# Mutating an antibody against a Deinococcus cupin protein

The target, a cupin type-2 domain-containing protein from Deinococcus: MNPAEVPPHPSPPAPCHARRMTQAKTYKVSRDETQHGKDSEHHLIAGYNSSMRLWHNEEPSDTADKTPRSHEYETLGYVISGQVELTVDGQTLTLSAGDSYRVPKGAEHVFRVTETLTAVEVTTPATNK

The starting antibody Fv: VH: QVQLQESGPGLVKPSETLSLTCTVSGFSSTYNYVHWVRQAPGKGLEWLGVIYYSGRTYYNTPFTSRLTISVDTSKNQFSLKLSSVTAADTAVYYCARVRSNAFAHWGQGTLVTVSS VL: EIVLTQSPDFQSVTPKEKVTITCRASQSTWGGVHWYQQKPDQSPKLLIKHTSHLASGIPSRFSGSGSGTDFTLTINSLEAEDAATYYCQQYYSYPRTFGQGTKLEIK

Folding the sequences together gives this model.
Amino acid sequence: MNPAEVPPHPSPPAPCHARRMTQAKTYKVSRDETQHGKDSEHHLIAGYNSSMRLWHNEEPSDTADKTPRSHEYETLGYVISGQVELTVDGQTLTLSAGDSYRVPKGAEHVFRVTETLTAVEVTTPATNK
Amino acid sequence: QVQLQESGPGLVKPSETLSLTCTVSGFSSTYNYVHWVRQAPGKGLEWLGVIYYSGRTYYNTPFTSRLTISVDTSKNQFSLKLSSVTAADTAVYYCARVRSNAFAHWGQGTLVTVSS
Amino acid sequence: EIVLTQSPDFQSVTPKEKVTITCRASQSTWGGVHWYQQKPDQSPKLLIKHTSHLASGIPSRFSGSGSGTDFTLTINSLEAEDAATYYCQQYYSYPRTFGQGTKLEIK
């Protein structure tokens, strides 16, 4: 772990969560301490330059909503189990257990879960705030 | 607005097959699926199973030999069949739709009584 | 299979009280739990998803917390319409399972 280069994601409006008061001194996030995002992602550990999140047992999508998203970060992901389609850069890729994937910063993309999915992702810069 | 409605006979004789349908309206997609949950009178909720639009099924362990869940995509209908029923299968049967991995929409439920 | 055990099974409560219901899992539910409210003769209603996120339209007096194996539903100032049975549900693995339920009645 290289603590030297957190992209400036200074942060603040510091909520009063004692276990999460200082990111610079956190070296482990226990599964008992993970925060959940509104879309069911688990916020895992974050470093100075990156953050990790988990999609855990995401059920298949029940809509045909294909509205592209884009983000101010790059995502690297790894499929632990299940299956998802990623549409990015005009390509649709089927991702299964053991596959890795990348969504570049700013790239419009769509994920469609097709079998209950568990996947871990790392973002650069850190995004868990 | 999405609506779920269970239907089927209110009374089934022991040893016969309980057969229910769940119709989903206000939503049209080949990606549609529902979970089935039941509740015996005065008891808690018991998950039964699901069929996903890929054809993959999951059944709760006690029901694997008696339960069949299926879908008719042309009618947007989901079916549950439970064979060899006994009085212990008397329950309200629900279908439920998932949003964000939670059962966000439930049908009104249909009571099935197993009695001679 | 993950067994969820709720406590208490039943509680008689007074309006304006703070009420706490617990849900303990037989093994870690890393993905957390959902909470449902069910009133007599009604379908269950999603109350809290992913341990701590209120479902749409749910009053802020409800809150959830916990992780791992231990989860809590809190009603911060009970109202009469909160008399119901409450269920936790795990979604970490198949089969999906529910707690046995906690019934709250108004004194």
């Amino acid at each position: 772990m290289n603590p030297a280069e957190v992209p400036p994601h200074p942060s603040p409006p510091a909520p009063c969560h004692a276990r999460r008061m200082t990111q610079a001194k956190t070296y482990k996030v226990s599964r008992d301490e993970t925060q959940h995002g509104k879309d069911s992602e688990h916020h895992l550990i974050a470093g100075y330059n990156s953050s990790m999140r988990l999609w855990h047992n995401e059920e298949p999508s029940d809509t045909a909503d294909k509205t592209p998203r884009s983000h101010e970060y790059e995502t690297l992901g790894y499929v632990i189990s299940g299956q998802v389609e990623l549409t990015v850069d005009g390509q649709t890729l089927t991702l299964s257990a053991g596959d890795s994937y990348r969504v570049p910063k700013g790239a419009e993309h769509v994920f469609r879960v097709t079998e209950t999915l568990t996947a871990v992702e790392v973002t650069t810069p850190a995004t868990n705030k | 607005q999405v609506q779920l409605q269970e239907s089927g006979p209110g009374l089934v004789k022991p040893s016969e097959t309980l057969s229910l349908t769940c119709t989903v309206s206000g939503f049209s997609s080949t990606y549609n699926y529902v979970h089935w949950v039941r509740q015996a009178p005065g008891k808690g909720l018991e998950w039964l199973g699901v069929i996903y639009y890929s054809g993959r099924t999951y059944y709760n362990t006690p029901f694997t030999s008696r339960l069949t869940i299926s879908v008719d995509t042309s009618k947007n209908q989901f079916s549950l069949k439970l064979s060899s029923v006994t009085a212990a299968d008397t329950a309200v049967y629900y279908c439920a739709r998932v949003r964000s991995n939670a059962f966000a929409h439930w049908g009104q439920g249909t009571l099935v009584t197993v009695s001679s | 299979e993950i067994v969820l055990t709720q406590s208490p099974d039943f509680q008689s409560v007074t309006p304006k009280e703070k009420v706490t219901i617990t849900c303990r899992a037989s093994q870690s539910t890393w993905g957390g739990v959902h909470w449902y409210q069910q009133k007599p003769d009604q379908s269950p209603k999603l109350l809290i998803k992913h341990t701590s996120h209120l479902a749409s339209g749910i009053p802020s007096r409800f809150s959830g917390s916990g992780s791992g194996t231990d989860f809590t539903l809190t009603i911060n100032s009970l109202e009469a319409e909160d008399a119901a049975t409450y269920y936790c549900q795990q979604y970490y693995s198949y089969p999906r399972t529910f707690g046995q339920g906690t019934k709250l009645e108004i004194k």

The site spans the target's strand residues His56 to Glu58, the following loop from Glu59 to Ala64, and patches around His36 and Arg112. Target Glu59 hydrogen-bonds with heavy-chain Tyr33, His35 and Tyr52 and forms a salt bridge with light-chain Arg96. Target Asp62 pairs with heavy-chain Arg97, while light-chain Trp30 rests against target Arg31, His42 and Leu54.

Numbering is sequential along each chain. All structures and effects on binding described here come from computation, not experiment. Each step mutates the baseline, meaning the best design so far, and is compared with it.

## Step 1

Problem: Heavy-chain Arg56 in CDR-H2 forms a salt bridge with target Glu115, and light-chain Gly31 in CDR-L1 grazes target His36 and His42. What do R56K and G31L do together?

Solution: The modelled interaction gets weaker, so the baseline stays. Leu31 gains packing against target His42 and His56 and a backbone hydrogen bond to His36, but Lys56 holds no lasting contact. The lost salt bridge may outweigh those gains, although neither mutation is tested alone.

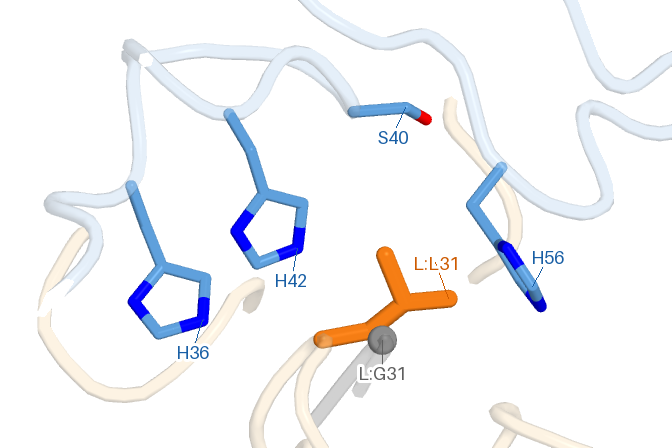
Light-chain G31L, with the old residue in gray, the new in orange, and target His36, Ser40, His42 and His56 in blue. These views use one predicted model apiece and draw its polar contacts as dashes; the text follows the consensus of the predictions, so the two can differ.

## Step 2

Problem: Heavy-chain Tyr33 in CDR-H1 hydrogen-bonds to target Glu59 and the Pro60 backbone, and lies against Pro60 and Asp62. How does Y33T fare?

Solution: It is expected to reduce affinity and is dropped. Of those contacts, Thr33 keeps only the bond to Pro60. Heavy-chain Tyr52 also loses its bond to target Glu59, though light-chain Tyr94 gains one. Threonine is probably too short to replace tyrosine's ring and distant hydroxyl.

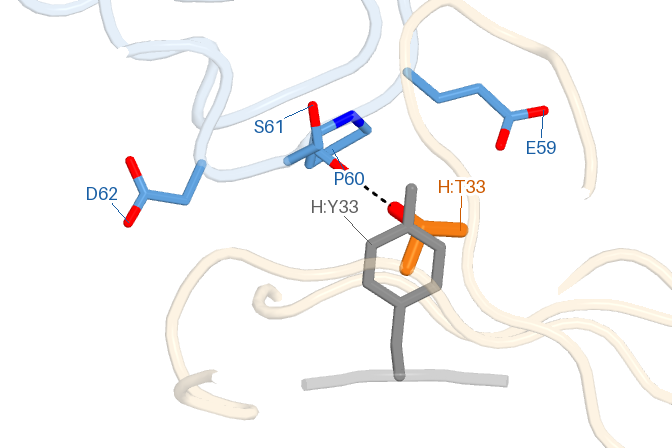
Heavy-chain Y33T beside target Glu59, Pro60 and Asp62.

## Step 3

Problem: Heavy-chain Tyr53 in CDR-H2 covers target Pro60 and Ser61 and hydrogen-bonds to the backbones of Ser61 and Val113. What follows from Y53K?

Solution: It is predicted to be severely damaging and is discarded. The antibody can no longer be placed reliably on the target. A flexible, charged lysine is presumably a poor substitute for a flat ring against proline.

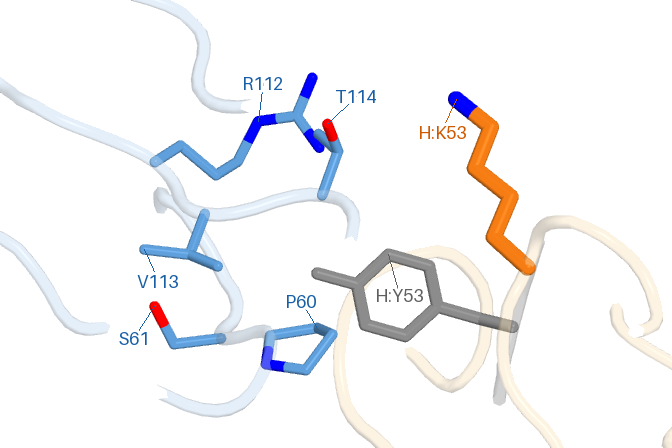
Heavy-chain Y53K with target Pro60, Ser61 and Val113.

## Step 4

Problem: Light-chain Gly32 in CDR-L1 brushes target His36, and light-chain Arg96 in CDR-L3 pairs with target Glu59. What happens with G32T and R96A?

Solution: The pair greatly underperforms in silico, with no dependable binding geometry, and is not kept. Removing Glu59's positive partner is a plausible cause, but the branched threonine could contribute.

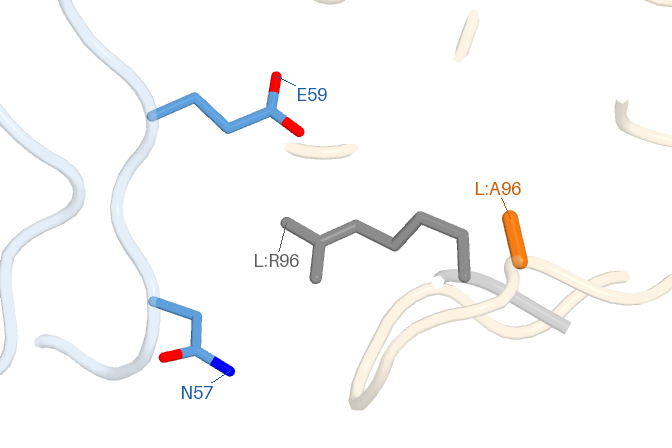
Light-chain R96A with target Asn57 and Glu59.

## Step 5

Problem: Heavy-chain His35 in CDR-H1 hydrogen-bonds to target Glu59. What is the effect of H35M?

Solution: The mutation is predicted to weaken binding sharply, and His35 stays. No trustworthy complex emerges. Methionine cannot donate the hydrogen bond, which probably leaves the enclosed carboxylate short of a partner.

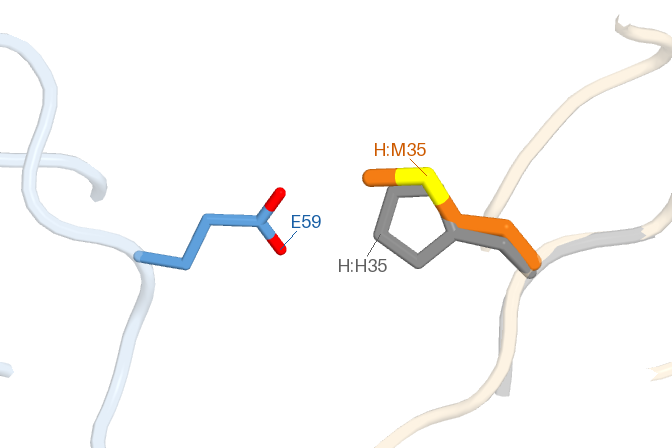
Heavy-chain H35M laid onto the earlier design's pose, beside target Glu59.

## Step 6

Problem: Light-chain His53 in CDR-L2 bonds to the backbone of target His36 and touches Lys38. Light-chain Tyr91 in CDR-L3 scarcely reaches target Asn57. How do H53Y and Y91K fare?

Solution: The modelled interaction gets stronger, and both mutations enter the baseline. Tyr53 keeps the hydrogen bond and spreads across target His36, Gly37 and Lys38, while Lys91 bonds to the target's Asn57 backbone. Broader packing and a positive charge near an acidic stretch may both help, but their shares cannot be separated.

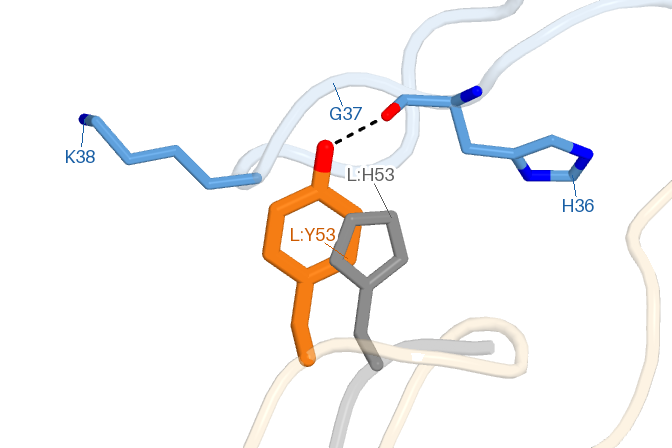
Light-chain H53Y with target His36, Gly37 and Lys38.

## Step 7

Problem: Heavy-chain Tyr52 in CDR-H2 hydrogen-bonds to target Glu59 and lies against it and Pro60. Heavy-chain Ser100 in CDR-H3 has no stable contact. What do Y52Q and S100H do?

Solution: They underperform in silico and are dropped. Gln52 still touches target Pro60 but trades Glu59 for hydrogen bonds to Thr116. His100 only skims target Lys38 to Ser40. The trade may be unfavorable in this pose, though heavy-chain Tyr31 also loses contacts.

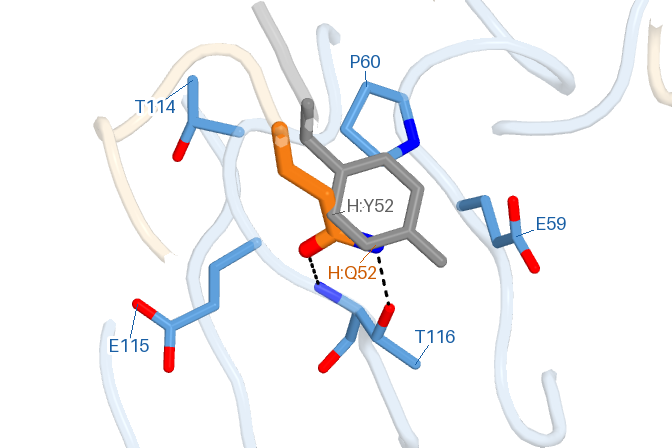
Heavy-chain Y52Q with target Glu59, Pro60 and Thr116, the old binder laid onto the new pose.

## Step 8

Problem: Neither heavy-chain Arg99 nor Ser100, both in CDR-H3, touches the target consistently. What comes of R99N with S100H?

Solution: The pair is expected to reduce affinity greatly, so the baseline stands. The antibody's placement becomes uncertain, which the old contacts do not explain.

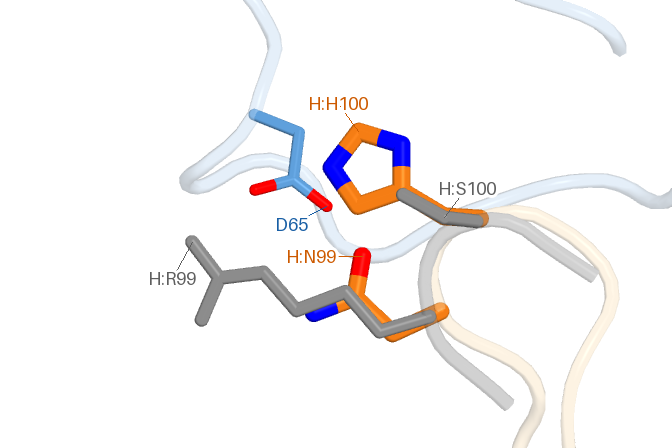
Heavy-chain R99N and S100H with target Asp65.

## Step 9

Problem: Heavy-chain Phe27 in CDR-H1 rests against target Asp62. How does F27H compare?

Solution: It is predicted to be advantageous and joins the baseline. His27 merely grazes target Ala64, and some hydrogen bonds elsewhere disappear, so the contacts do not account for the gain. Perhaps a smaller, polar ring sits more easily beside this acidic loop.

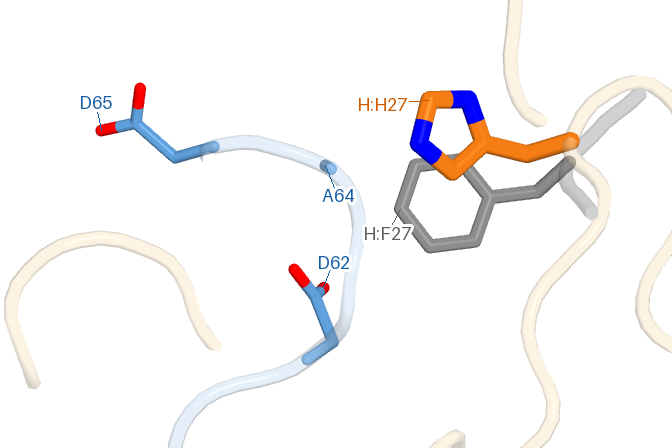
Heavy-chain F27H with target Asp62, Ala64 and Asp65.

## Step 10

Problem: Heavy-chain Arg99 lacks a steady target partner, and light-chain Gly32 lightly touches target His36. What do R99N and G32S do?

Solution: Together they are predicted to weaken binding, and neither is kept. Asn99 finds no partner, Ser32 brushes target His36 and His42, and light-chain Trp30 loses its backbone bond to His36. R99N also appears in step 8, suggesting that arginine supports the loop's shape or complements the site's negative charge.

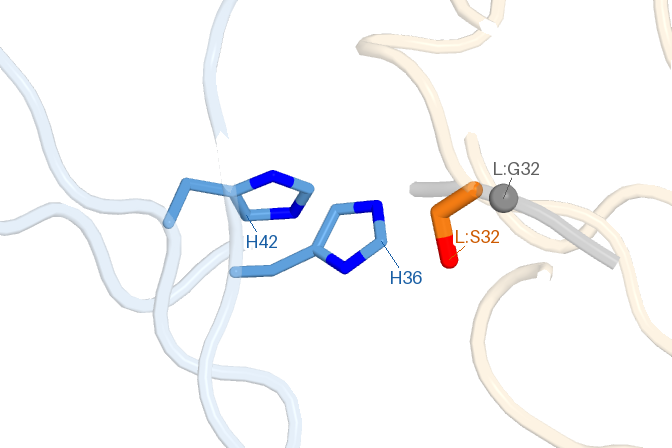
Light-chain G32S with target His36 and His42.

## Step 11

Problem: In CDR-H1, heavy-chain Ser29 skims target Asp62 and Thr63, while heavy-chain Tyr31 presses against target Thr63 and Arg112. How do S29R and Y31Q fare?

Solution: The modelled interaction gets far weaker, and both are discarded. With no reliable complex to inspect, lost aromatic packing and crowding by the new arginine both remain possible causes.

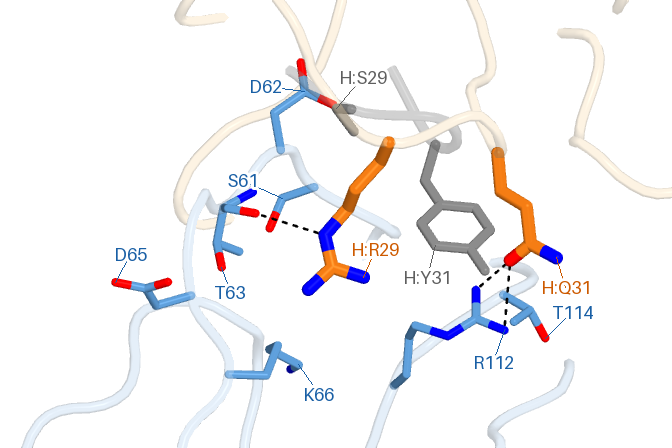
Heavy-chain S29R and Y31Q with target Asp62, Thr63 and Arg112.

## Step 12

Problem: Heavy-chain Ser100 makes no lasting contact, and light-chain Gly32 just reaches target His36. What happens when S100H accompanies G32S?

Solution: The pair is predicted to be tolerated, with about the same result, and the baseline is unchanged. His100 stays unengaged and Ser32 grazes target His42. This points toward R99N as the liability in steps 8 and 10, although it is never tested alone.

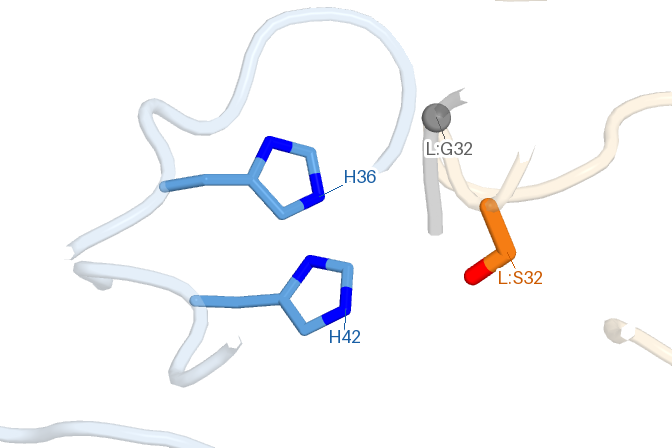
Light-chain G32S beside target His36 and His42.

## Step 13

Problem: Heavy-chain Tyr33 bonds to target Glu59 and both bonds to and covers Pro60, while heavy-chain Ser100 remains unengaged. What does Y33T with S100H do?

Solution: The combination is predicted to be severely damaging and is dropped. Thr33 retains only the bond to the target's Pro60 backbone, and heavy-chain Tyr52 again loses its bond to target Glu59. His100 brushes target Asp65, which gains a salt bridge with heavy-chain Arg99. As in step 2, disrupted bonding around Glu59 is the likely cost, but the larger loss here is unexplained.

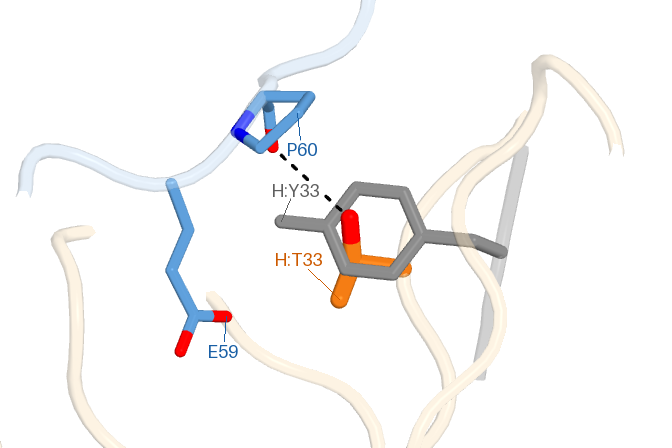
Heavy-chain Y33T with target Glu59 and Pro60.

## Step 14

Problem: Heavy-chain Asn32 in CDR-H1 grazes target Asp62. Light-chain Tyr92 in CDR-L3 lies against target His56 and bonds through its own backbone to target Asn57. What follows from N32F and Y92D?

Solution: They are expected to enhance affinity and are carried forward. Phe32 still makes only glancing contact, while Asp92's backbone bonds to both His56 and Asn57. Heavy-chain Tyr31 and Tyr33 regain packing against target Ala64 and Asp62, respectively. Phe32 may settle its loop and Asp92 may fit the strand more closely, but the credit belongs to the pair.

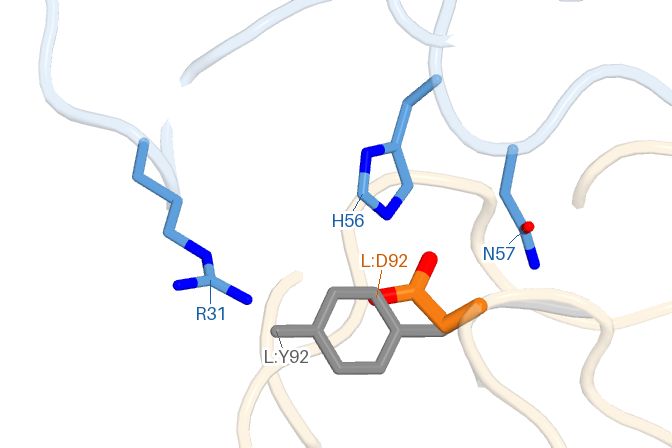
Light-chain Y92D with target Arg31, His56 and Asn57.

## Step 15

Problem: Heavy-chain Tyr52 still engages target Glu59 and Pro60, and light-chain Gly32 brushes target His36. How do Y52Q and G32S fare?

Solution: Predicted binding is about unchanged, so the baseline stays. The antibody shifts, leaving Gln52 without steady contact and Ser32 packed against target His36. Heavy-chain Ser28 and Ser29 gain hydrogen bonds to target Asp62, while heavy-chain Tyr31 loses packing. The gains may offset the losses, suggesting that Tyr52's value depends on the pose.

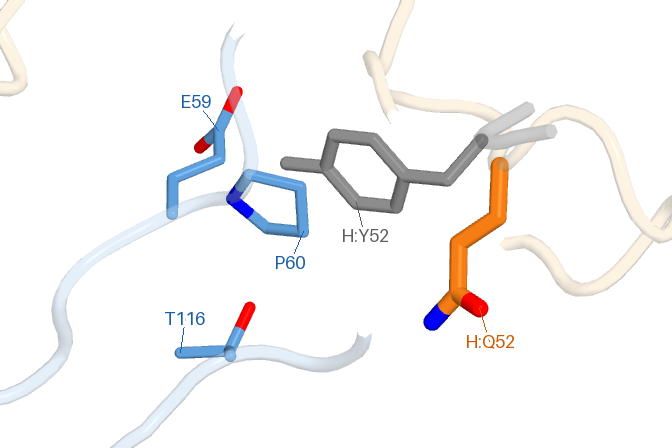
Heavy-chain Y52Q with target Glu59, Pro60 and Thr116.

## The resulting design

The best design is the baseline from step 14: VH: QVQLQESGPGLVKPSETLSLTCTVSGHSSTYFYVHWVRQAPGKGLEWLGVIYYSGRTYYNTPFTSRLTISVDTSKNQFSLKLSSVTAADTAVYYCARVRSNAFAHWGQGTLVTVSS VL: EIVLTQSPDFQSVTPKEKVTITCRASQSTWGGVHWYQQKPDQSPKLLIKHTSYLASGIPSRFSGSGSGTDFTLTINSLEAEDAATYYCQQKDSYPRTFGQGTKLEIK

It carries heavy-chain F27H and N32F and light-chain H53Y, Y91K and Y92D. It far outperforms the start in silico, and its interface is predicted with moderate confidence.

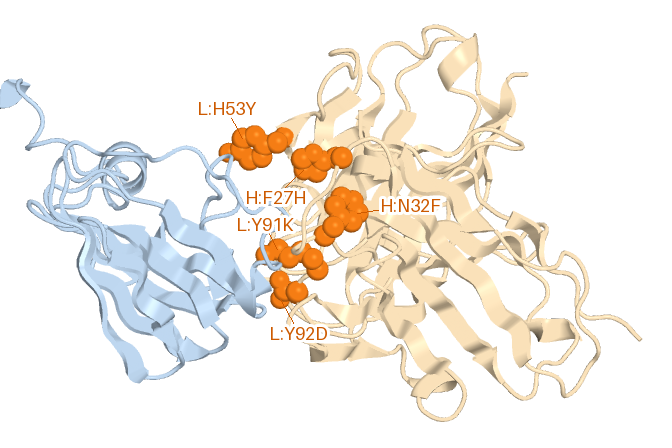
The final complex, with the target in pale blue, the binder in pale orange and the mutated side chains as orange spheres.

## What this target wants

The predictions favor hydrogen-bond donors and positive charges around the target's acidic stretch. Heavy-chain Tyr33 and His35 and light-chain Arg96 surround target Glu59. Heavy-chain Arg97 pairs with target Asp62, and in the final model light-chain Lys91 pairs with target Glu58.

They also favor aromatic rings on either side: heavy-chain Tyr53 near target Arg112 and Val113, probably heavy-chain Tyr31 along the acidic loop, and light-chain Tyr53 over target His36 to Lys38. Light-chain Trp30 packs broadly but is never mutated. Histidine is preferred to phenylalanine at heavy-chain position 27, whereas the other retained mutations are supported only as pairs.

Heavy-chain positions 52 and 100 and light-chain position 32 tolerate change in some combinations. The predictions argue against shortening heavy-chain Tyr33, putting methionine at heavy-chain position 35 or putting lysine at heavy-chain position 53. Less directly, they caution against replacing light-chain Arg96 or heavy-chain Arg56 and Arg99, even though Arg99 shows no steady target contact in the baseline.